# Antibody Fv against a Nitrosopumilus output domain-containing protein

Target, a Nitrosopumilus output domain-containing protein from unclassified Nitrososphaerota (possibly one domain; residues written without a prefix): MRDKDNLFGTLVSLAIEQTLIDFNPAVLDKVATRLYEKYQCKIEDCYRHPDYLSDVLKHLFGNSYNSILASIRAKLDEFSYQEPISKFLGDLEK

Starting Fv (heavy chain H: and light chain L:, each numbered sequentially): VH: QVQLVESGPALVKPTQTLTLTCSFSGFSLDTSSLGISWIRQPPGKALEWLALIKREDDKHYSSSLKTRLTISKDTSKSQVVLTMTNMDPVDTATYYCARQYTSLLSKSVLFYLWGRGTLVTVSS VL: QPVLTQPPSASGTPGQRVTISCSGSSSNIGSYGVSWYQQVPGTAPKLLIYGNNKRPSGVPDRFSGSKSATSASLAISGLQSEDEADYYCAASEGSSLYVVVFGGGTKLTVL

Modelled complex:
């Protein structure tokens, strides 16, 4: 459903943004720039492209990659009973 | 090499219109929670927020100055422009552009990247 | 008259703890998160604290923030001579998350 899909996309986008800001405020611009340069993808589109997000995070954050993933999961955990959110997290964490 | 650079410095006469340009590099204005703001600081005085522009021409202004301010962008030039009409000597200040993040989740705002500022002097 | 009220000055000796208050109202601090900025004279402000109490990477953990009701506080423990600067709080104002007000600023002197 489009309205539910927009909700889940928004939740994921907010979780990604807040995670990156909490890690380092300048990092949000770095991730957004890399996603756009490599994939023509915006942060708000990463709900539909967890593979693009994962790729960018791996390349930019090496040692910190797993802590960033854990923080994204933590921000979405109260919604993970919803299949679209659990699917996104599973795809991101593969 | 993420940075913001204000045009200027500038000298204007009372009643003239100030036009300032913020040139930005290393990022785009395509992220919905991020924008570019203008903030000024009169000599020896406090910071005063003026305006914000985000993607899709989403614009916000200081309530006290909104009739005098116009903010716009030219994404092809990586520039944001502030126009302030009817300048007065009390508008003499250092003007900064800054990268503003607005968190809908935490209901908070922060400015994590600032230009070095540009002095605008208004004198007769 | 800044919308957010800070003491105009504060002082301490090296090693001490100093707090700087920021008083607002329900239309700003009472509704929205607070950020804090350090400004060394002659330079642009630098982000110290956001979301009331979060530190960006690179800011020493001796800087901490808190909020209670319509007031916020910045604490600097283990005061050092390089902490001598002006400090500003900021928060959103009114019905818009995007419109921001700053405090009047506090000049911190390290004695």
């Amino acid at each position: 459903m489009r309205d539910k899909d927009n909700l889940f996309g928004t939740l994921v986008s907010l979780a990604i943004e807040q995670t990156l800001i909490d890690f380092n405020p300048a990092v949000l611009d770095k991730v957004a720039t890399r996603l756009y340069e490599k994939y023509q993808c915006k942060i708000e589109d990463c709900y539909r492209h967890p593979d693009y997000l994962s790729d960018v995070l791996k390349h930019l954050f090496g040692n910190s990659y797993n802590s960033i993933l854990a923080s994204i999961r933590a921000k979405l955990d109260e919604f993970s009973y919803q299949e679209p959110i659990s699917k996104f997290l599973g795809d991101l964490e593969k | 090499q993420v940075q913001l650079v204000e045009s200027g410095p500038a000298l204007v006469k009372p009643t003239q219109t100030l036009t300032l340009t913020c040139s930005f590099s290393g990022f785009s204005l395509d992220t919905s929670s991020l924008g570019i703001s203008w903030i000024r600081q009169p000599p020896g005085k406090a910071l005063e927020w003026l305006a914000l522009i985000k993607r899709e021409d989403d614009k916000h202004y200081s309530s006290s100055l909104k009739t005098r301010l116009t903010i716009s962008k030219d994404t092809s030039k990586s520039q944001v422009v502030l126009t302030m009409t009817n300048m007065d000597p009390v508008d003499t200040a250092t003007y900064y552009c800054a990268r503003q993040y607005t968190s809908l989740l935490s209901k908070s705002v922060l400015f994590y990247l600032w230009g070095r500022g540009t002095l605008v002097t208004v004198s007769s | 008259q800044p919308v957010l009220t800070q003491p105009p000055s504060a002082s301490g000796t090296p090693g001490q703890r100093v707090t700087i208050s920021c008083s607002g109202s329900s239309s700003n601090i009472g509704s929205y998160g607070v950020s804090w900025y350090q400004q060394v004279p002659g330079t642009a402000p630098k982000l110290l604290i956001y979301g009331n109490n979060k530190r960006p990477s690179g800011v020493p953990d001796r800087f901490s923030g808190s909020k209670s009701a319509t007031s916020a506080s910045l604490a600097i423990s283990g005061l050092q001579s390089e902490d001598e600067a002006d400090y500003y709080c900021a928060a959103s104002e009114g019905s818009s998350l995007y419109v921001v007000v700053f405090g009047g600023g506090t000049k911190l002197t390290v004695l």

All structures and binding changes described here were predicted by computation, and none was checked by measurement.

## CDR-L3

Trial 1 made L:V99T, at a CDR-L3 valine with no steady contact to the target. By the model, the variant was about as likely to bind as the starting design, which remained the running best. The threonine made no steady contact either, although H:S106 gained a hydrogen bond to Q18. A swap of similar size away from the target probably had little to act on.

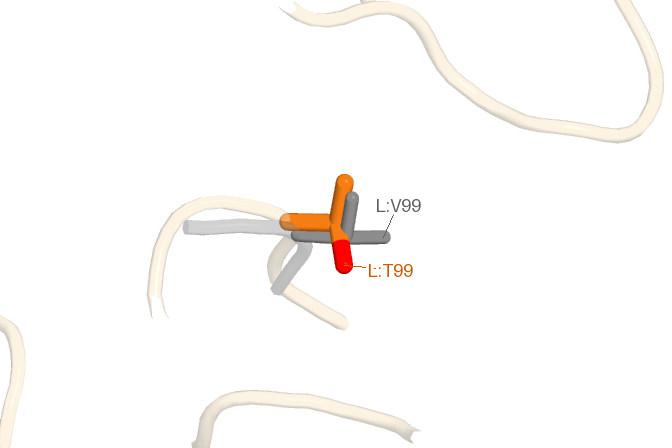
L:V99T, with no target residue near enough to draw; close-ups show the old side chain in gray, the new one in orange and target residues in blue. Throughout, dashed lines are the polar contacts of just the one model drawn; some don't hold up in repeat predictions, and the text doesn't count them.

## CDR-H1 and CDR-H3

Trial 2 combined H:T31A + H:S106R. In CDR-H1, H:T31 only grazed E17 and A32, and in CDR-H3, H:S106 grazed Q18. The model rated the pair more likely to bind, and it became the running best. H:A31 packed against Y36, while H:R106 lay against Q18 and formed a salt bridge with D22, though it also came near the positive K75. Either the new nonpolar contact or the charge pairing could have helped, as neither mutation was tested alone.

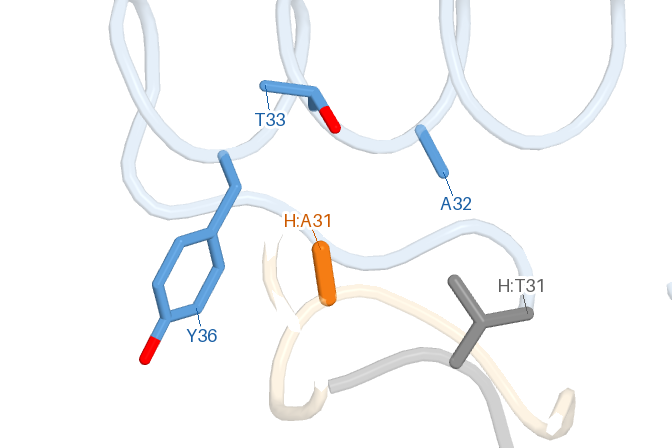
H:T31A beside target A32, T33 and Y36, with the old binder laid onto the new pose.

Trial 3 tested H:G35Q, at a CDR-H1 glycine without steady target contact. The variant was far less likely to bind, by the model, and was dropped. It could not be placed reliably on the target. Contacts do not explain this, but a glutamine may not fit within the antibody where glycine did.

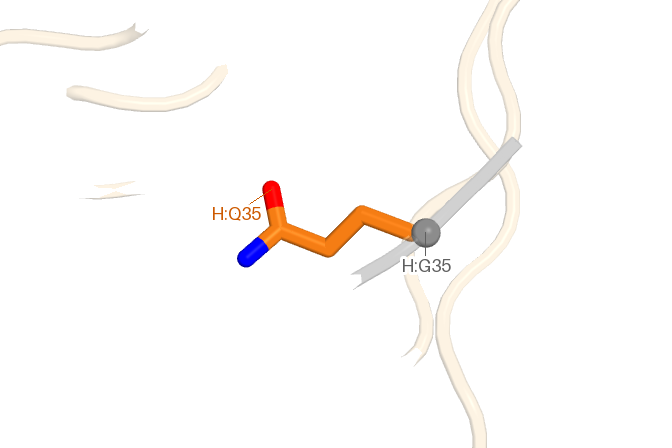
H:G35Q laid onto the earlier pose, with no target residue near enough to draw.

Trial 4 made H:Y112V in CDR-H3, where the tyrosine packed against P25 and A26 and hydrogen-bonded to D29. Binding became much less likely in the model, so the tyrosine stayed. No dependable pose emerged. Valine is short and has no hydroxyl, so it probably could neither cover this patch nor reach D29.

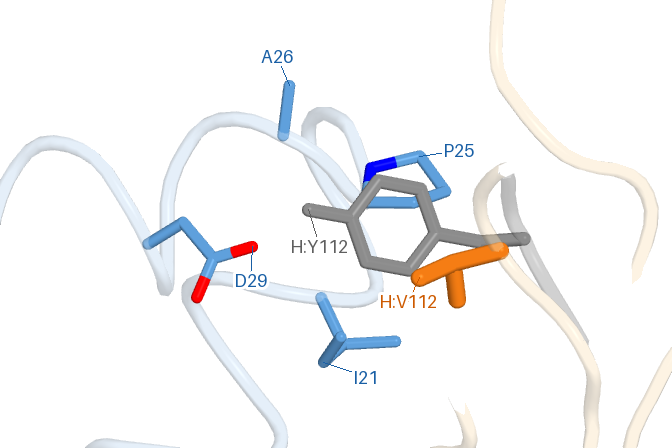
H:Y112V laid onto the earlier pose, near target I21, P25, A26 and D29.

Trial 5 replaced the same tyrosine, with its P25, A26 and D29 contacts, through H:Y112E. This too was far less likely to bind, by the model, and was discarded. The pose was again uncertain. Glutamate would remove the ring and bring a negative charge toward D29, both plausible costs.

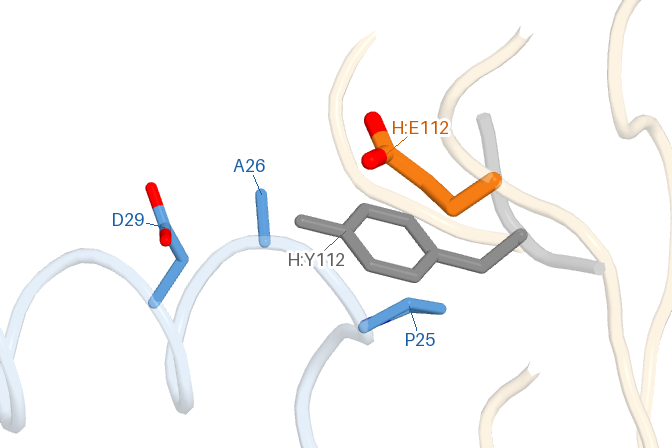
H:Y112E with target P25, A26 and D29.

Trial 6 tested H:F27Y, adding a hydroxyl to a CDR-H1 ring that rested against D29. The model judged it less likely to bind than the running best, which stood. The tyrosine packed against T33, Y36 and E37 instead, and H:Y112 lost its contact with A26. The new site apparently did not make up for the packing given up.

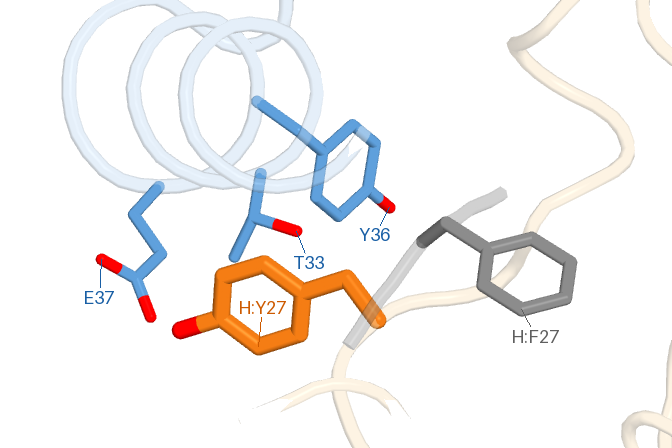
H:F27Y beside target T33, Y36 and E37, with the old binder laid onto the new pose.

## Around target N24, P25 and L28

Trial 7 paired H:L110Q + L:S57G. The CDR-H3 leucine brushed I21, and the CDR-L2 serine lay against N24. By the model, the pair was much less likely to bind, and neither mutation was kept. The complex had no reliable arrangement. A polar group near I21 or a more flexible CDR-L2 could have been responsible, and the two cannot be separated.

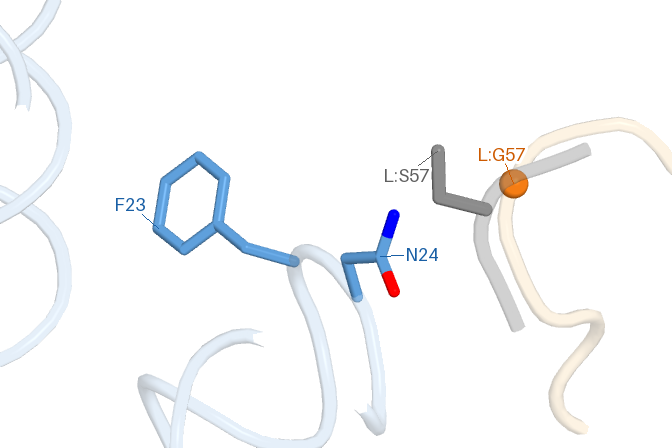
L:S57G laid onto the earlier pose, near target F23 and N24.

Trial 8 returned to the tyrosine touching P25, A26 and D29, with H:Y112L. The model found this variant far less likely to bind, leaving the running best unchanged. It too lacked a trustworthy pose. Together with the valine and glutamate results, this suggested that a nonpolar side chain was not enough, and that the position needed the broad ring, its hydroxyl or both.

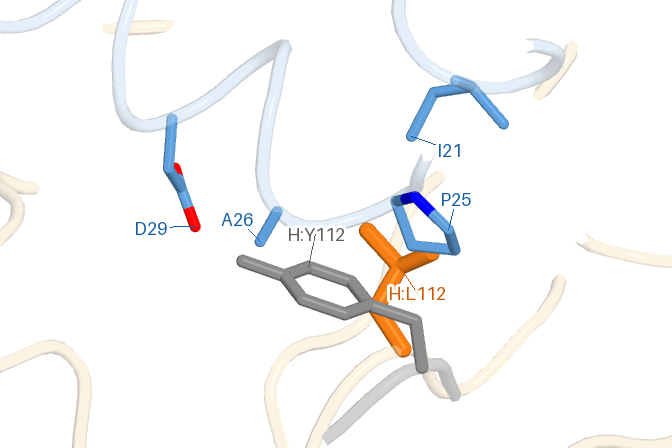
H:Y112L laid onto the earlier pose, near target I21, P25, A26 and D29.

Trial 9 made H:L34M, at a CDR-H1 leucine packed against L28. The variant was more likely to bind, by the model, and took over as the running best. Methionine kept the L28 contact and also reached D29. Elsewhere, H:E56 gained a salt bridge with K42, and L:S57 lost its packing on N24. The longer, unbranched side chain may have fitted the surface better while staying nonpolar.

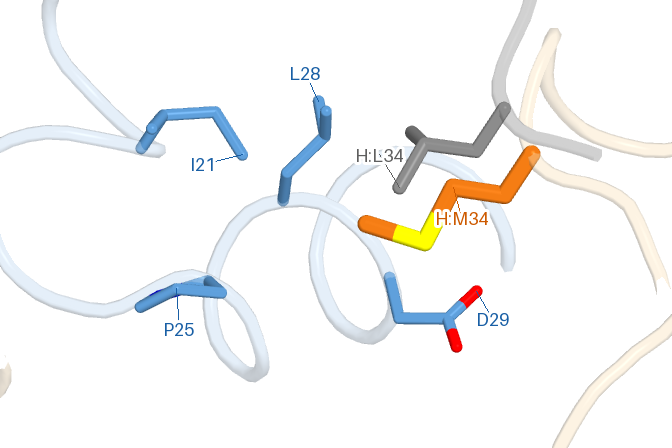
H:L34M with target I21, P25, L28 and D29.

Trial 10 tested L:P56I in CDR-L2, where the proline made only glancing contact with P25. The modelled likelihood of binding hardly moved, and the proline was retained. Isoleucine packed against P25, and L:Y50 gained a hydrogen bond to Q18. These gains may have been offset by losing proline's rigidity.

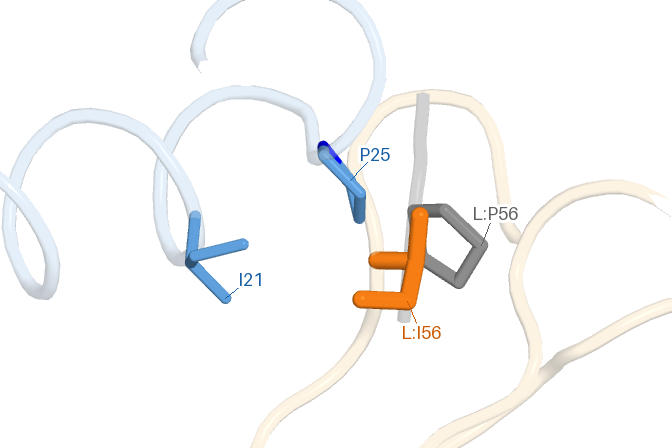
L:P56I with target I21 and P25.

## CDR-H3 and its neighbours

Trial 11 combined H:S103T + H:R106T. The serine hydrogen-bonded to Q18, and the arginine packed against Q18 and formed a salt bridge with D22. The pair was less likely to bind, by the model, and was set aside. H:T103 hydrogen-bonded to D22, while H:T106 had no steady contact. The pose shifted: H:V2 replaced H:F27 against D29, and H:D30 and H:A31 left Y36. H:D30 paired with K42 but also approached the like-charged E44. Losing the arginine was a plausible cost, though it was not isolated.

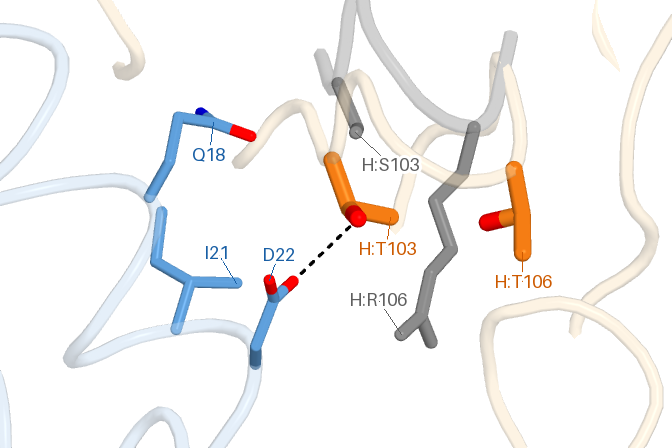
H:S103T + H:R106T beside target Q18, I21 and D22, with the old binder laid onto the new pose.

Trial 12 changed the Q18-bonded serine alone, with H:S103Q. The model made this variant more likely to bind, and it became the running best. Glutamine hydrogen-bonded to D22 and packed against I21. The pose shifted with the same exchanges around D29, Y36 and K42 as in trial 11. Since both variants shared that shift and the D22 bond, the difference probably lay in glutamine's reach to I21, the retained H:R106 or both.

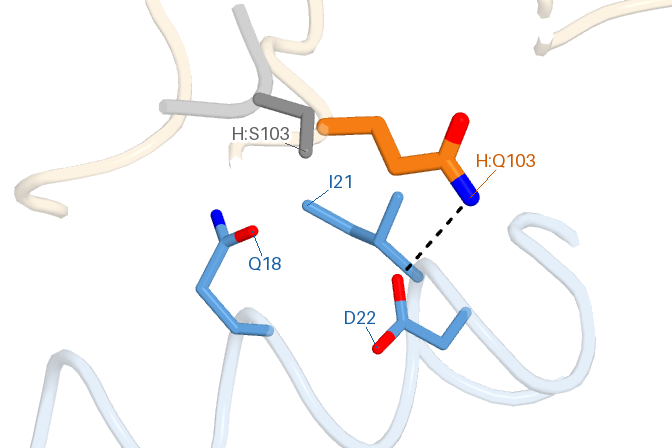
H:S103Q beside target Q18, I21 and D22, with the old binder laid onto the new pose.

Trial 13 joined H:M34L + H:Y112E. In the shifted pose, the methionine packed against E17 and L28, and the tyrosine against P25 and A26. Binding was far less likely, by the model, and both mutations were rejected. Leucine only skimmed L28, glutamate kept just the P25 contact, and H:Y101 lost its hydrogen bond to D29. A new salt bridge from H:R55 to E44 did not compensate. Trials 5 and 9 suggested that both mutations contributed.

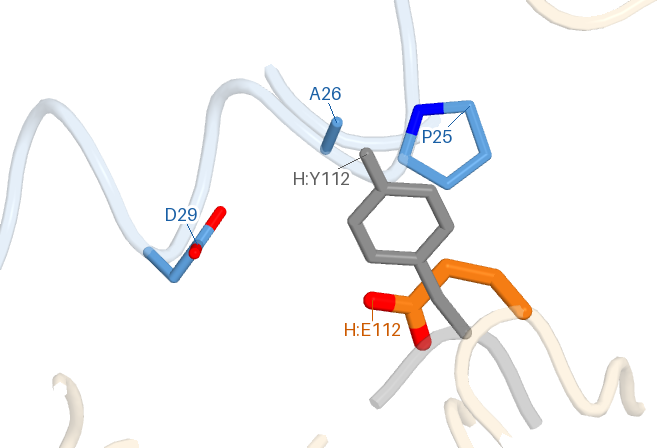
H:Y112E with target P25, A26 and D29.

## CDR-L2 and the residues facing E17

Trial 14 made L:Y50R, at a framework tyrosine beside CDR-L2 that hydrogen-bonded to the I21 backbone and packed against P25. The model rated it much less likely to bind, so the running best held. Arginine bonded to the backbones of I21 and D22 and lay against D22, but formed no salt bridge and left P25. L:S57 also lost its hydrogen bond to N24. The ring's packing on proline was probably worth more than the added polar contact.

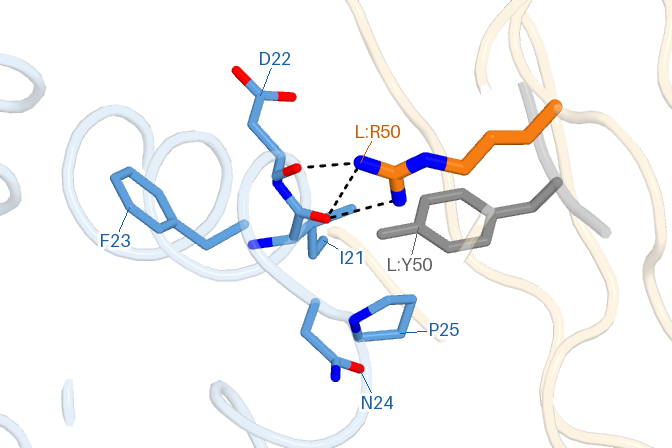
L:Y50R with target I21, D22, F23, N24 and P25.

Trial 15 paired H:S33P + L:Y32R. The CDR-H1 serine packed against E17, bonded to it through both backbone and side chain, and also bonded to Q18. The CDR-L1 tyrosine had no steady contact. By the model, the pair was neither more nor less likely to bind, and it was not carried forward. Proline only brushed E17, L28 and A32, and the arginine found no steady partner. The pose shifted, with H:A31 returning to Y36, H:S32 bonding to D29 and H:R55 pairing with E44. These contacts may have balanced the lost serine bonds and the lost H:D30 salt bridge to K42.

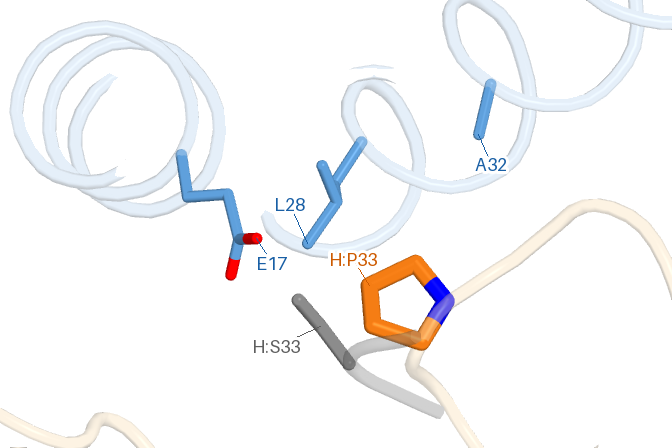
H:S33P near target E17, L28 and A32, with the old binder laid onto the new pose.

Trial 16 tested L:K54Y, at a CDR-L2 lysine that hydrogen-bonded to the F23 backbone. The variant came out far less likely to bind in the model and was dropped. Tyrosine barely reached D22, and the pose moved, breaking the H:D30 salt bridge and bringing H:R55 near the like-charged K42. A flexible, positive hydrogen-bond donor probably suited this acidic edge better than a ring.

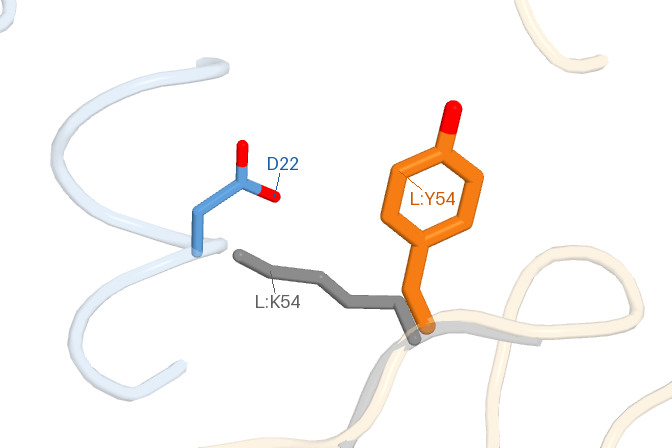
L:K54Y near target D22, with the old binder laid onto the new pose.

Trial 17 made H:S33T, adding a methyl group to the serine bonded to E17 and Q18. It was much less likely to bind, by the model, and the serine stayed. Threonine kept the E17 contacts but lost Q18. H:S32 also lost its backbone bond to E17, and H:Q103 came away from I21. The proline variant had given up the Q18 bond without a net cost, so that loss alone was an unlikely explanation. The methyl may have crowded the neighbouring contacts with no compensating shift in pose.

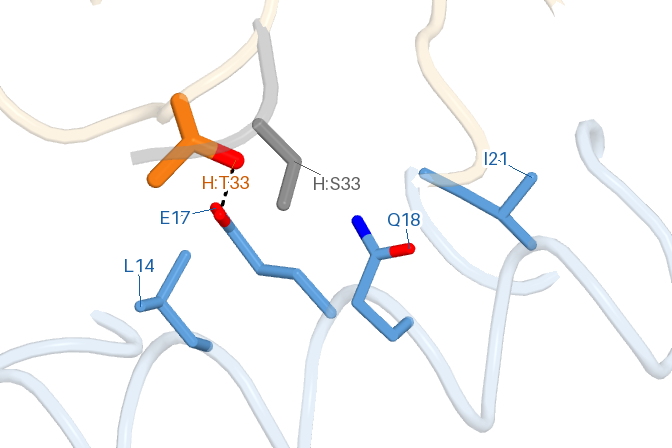
H:S33T with target L14, E17, Q18 and I21.

## The resulting interface

The best design overall came from trial 12 and carried H:T31A + H:L34M + H:S103Q + H:S106R. By the model, it was far more likely to bind than the starting Fv, and its interface was predicted with confidence.

Its sequence: VH: QVQLVESGPALVKPTQTLTLTCSFSGFSLDASSMGISWIRQPPGKALEWLALIKREDDKHYSSSLKTRLTISKDTSKSQVVLTMTNMDPVDTATYYCARQYTQLLRKSVLFYLWGRGTLVTVSS VL: QPVLTQPPSASGTPGQRVTISCSGSSSNIGSYGVSWYQQVPGTAPKLLIYGNNKRPSGVPDRFSGSKSATSASLAISGLQSEDEADYYCAASEGSSLYVVVFGGGTKLTVL

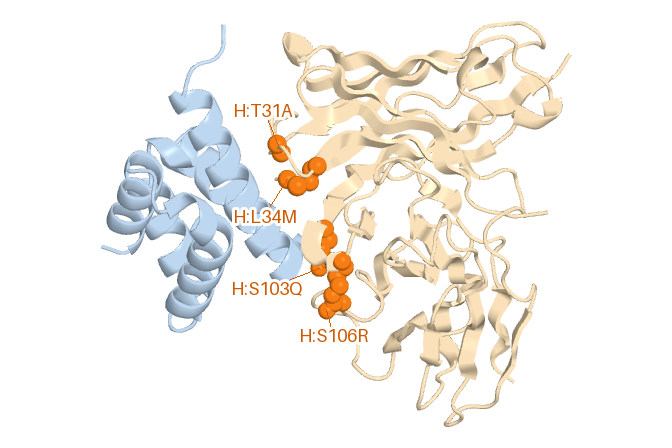
The whole complex, with the target in pale blue, the binder in pale orange and side chains that differ from the start as orange spheres.

## What the target wants from a binder

The predictions favored nonpolar packing across I21, P25, A26 and L28. Tyrosines at H:112 and L:50 covered P25, and every replacement tried at either position made binding far less likely in the model. H:Y101 and H:L110 also packed here, and methionine was preferred to leucine at H:34, against L28.

Around that patch, the predictions favored hydrogen-bond donors and positive charges: a small serine at H:33 for E17 and Q18, a glutamine at H:103 spanning I21 and D22, and a lysine at L:54 for the F23 backbone. H:R99 paired with D29 and H:D30 with K42, though neither was varied. H:A31 and H:R106 arrived together and had no steady contact in the best design's pose, so their individual value remained uncertain.

The predictions argued against removing the tyrosine rings, placing an acid at H:112 near D29, or putting threonine at H:33, glutamine at H:35 or tyrosine at H:27 or L:54. Extra contacts were not enough when they displaced existing packing.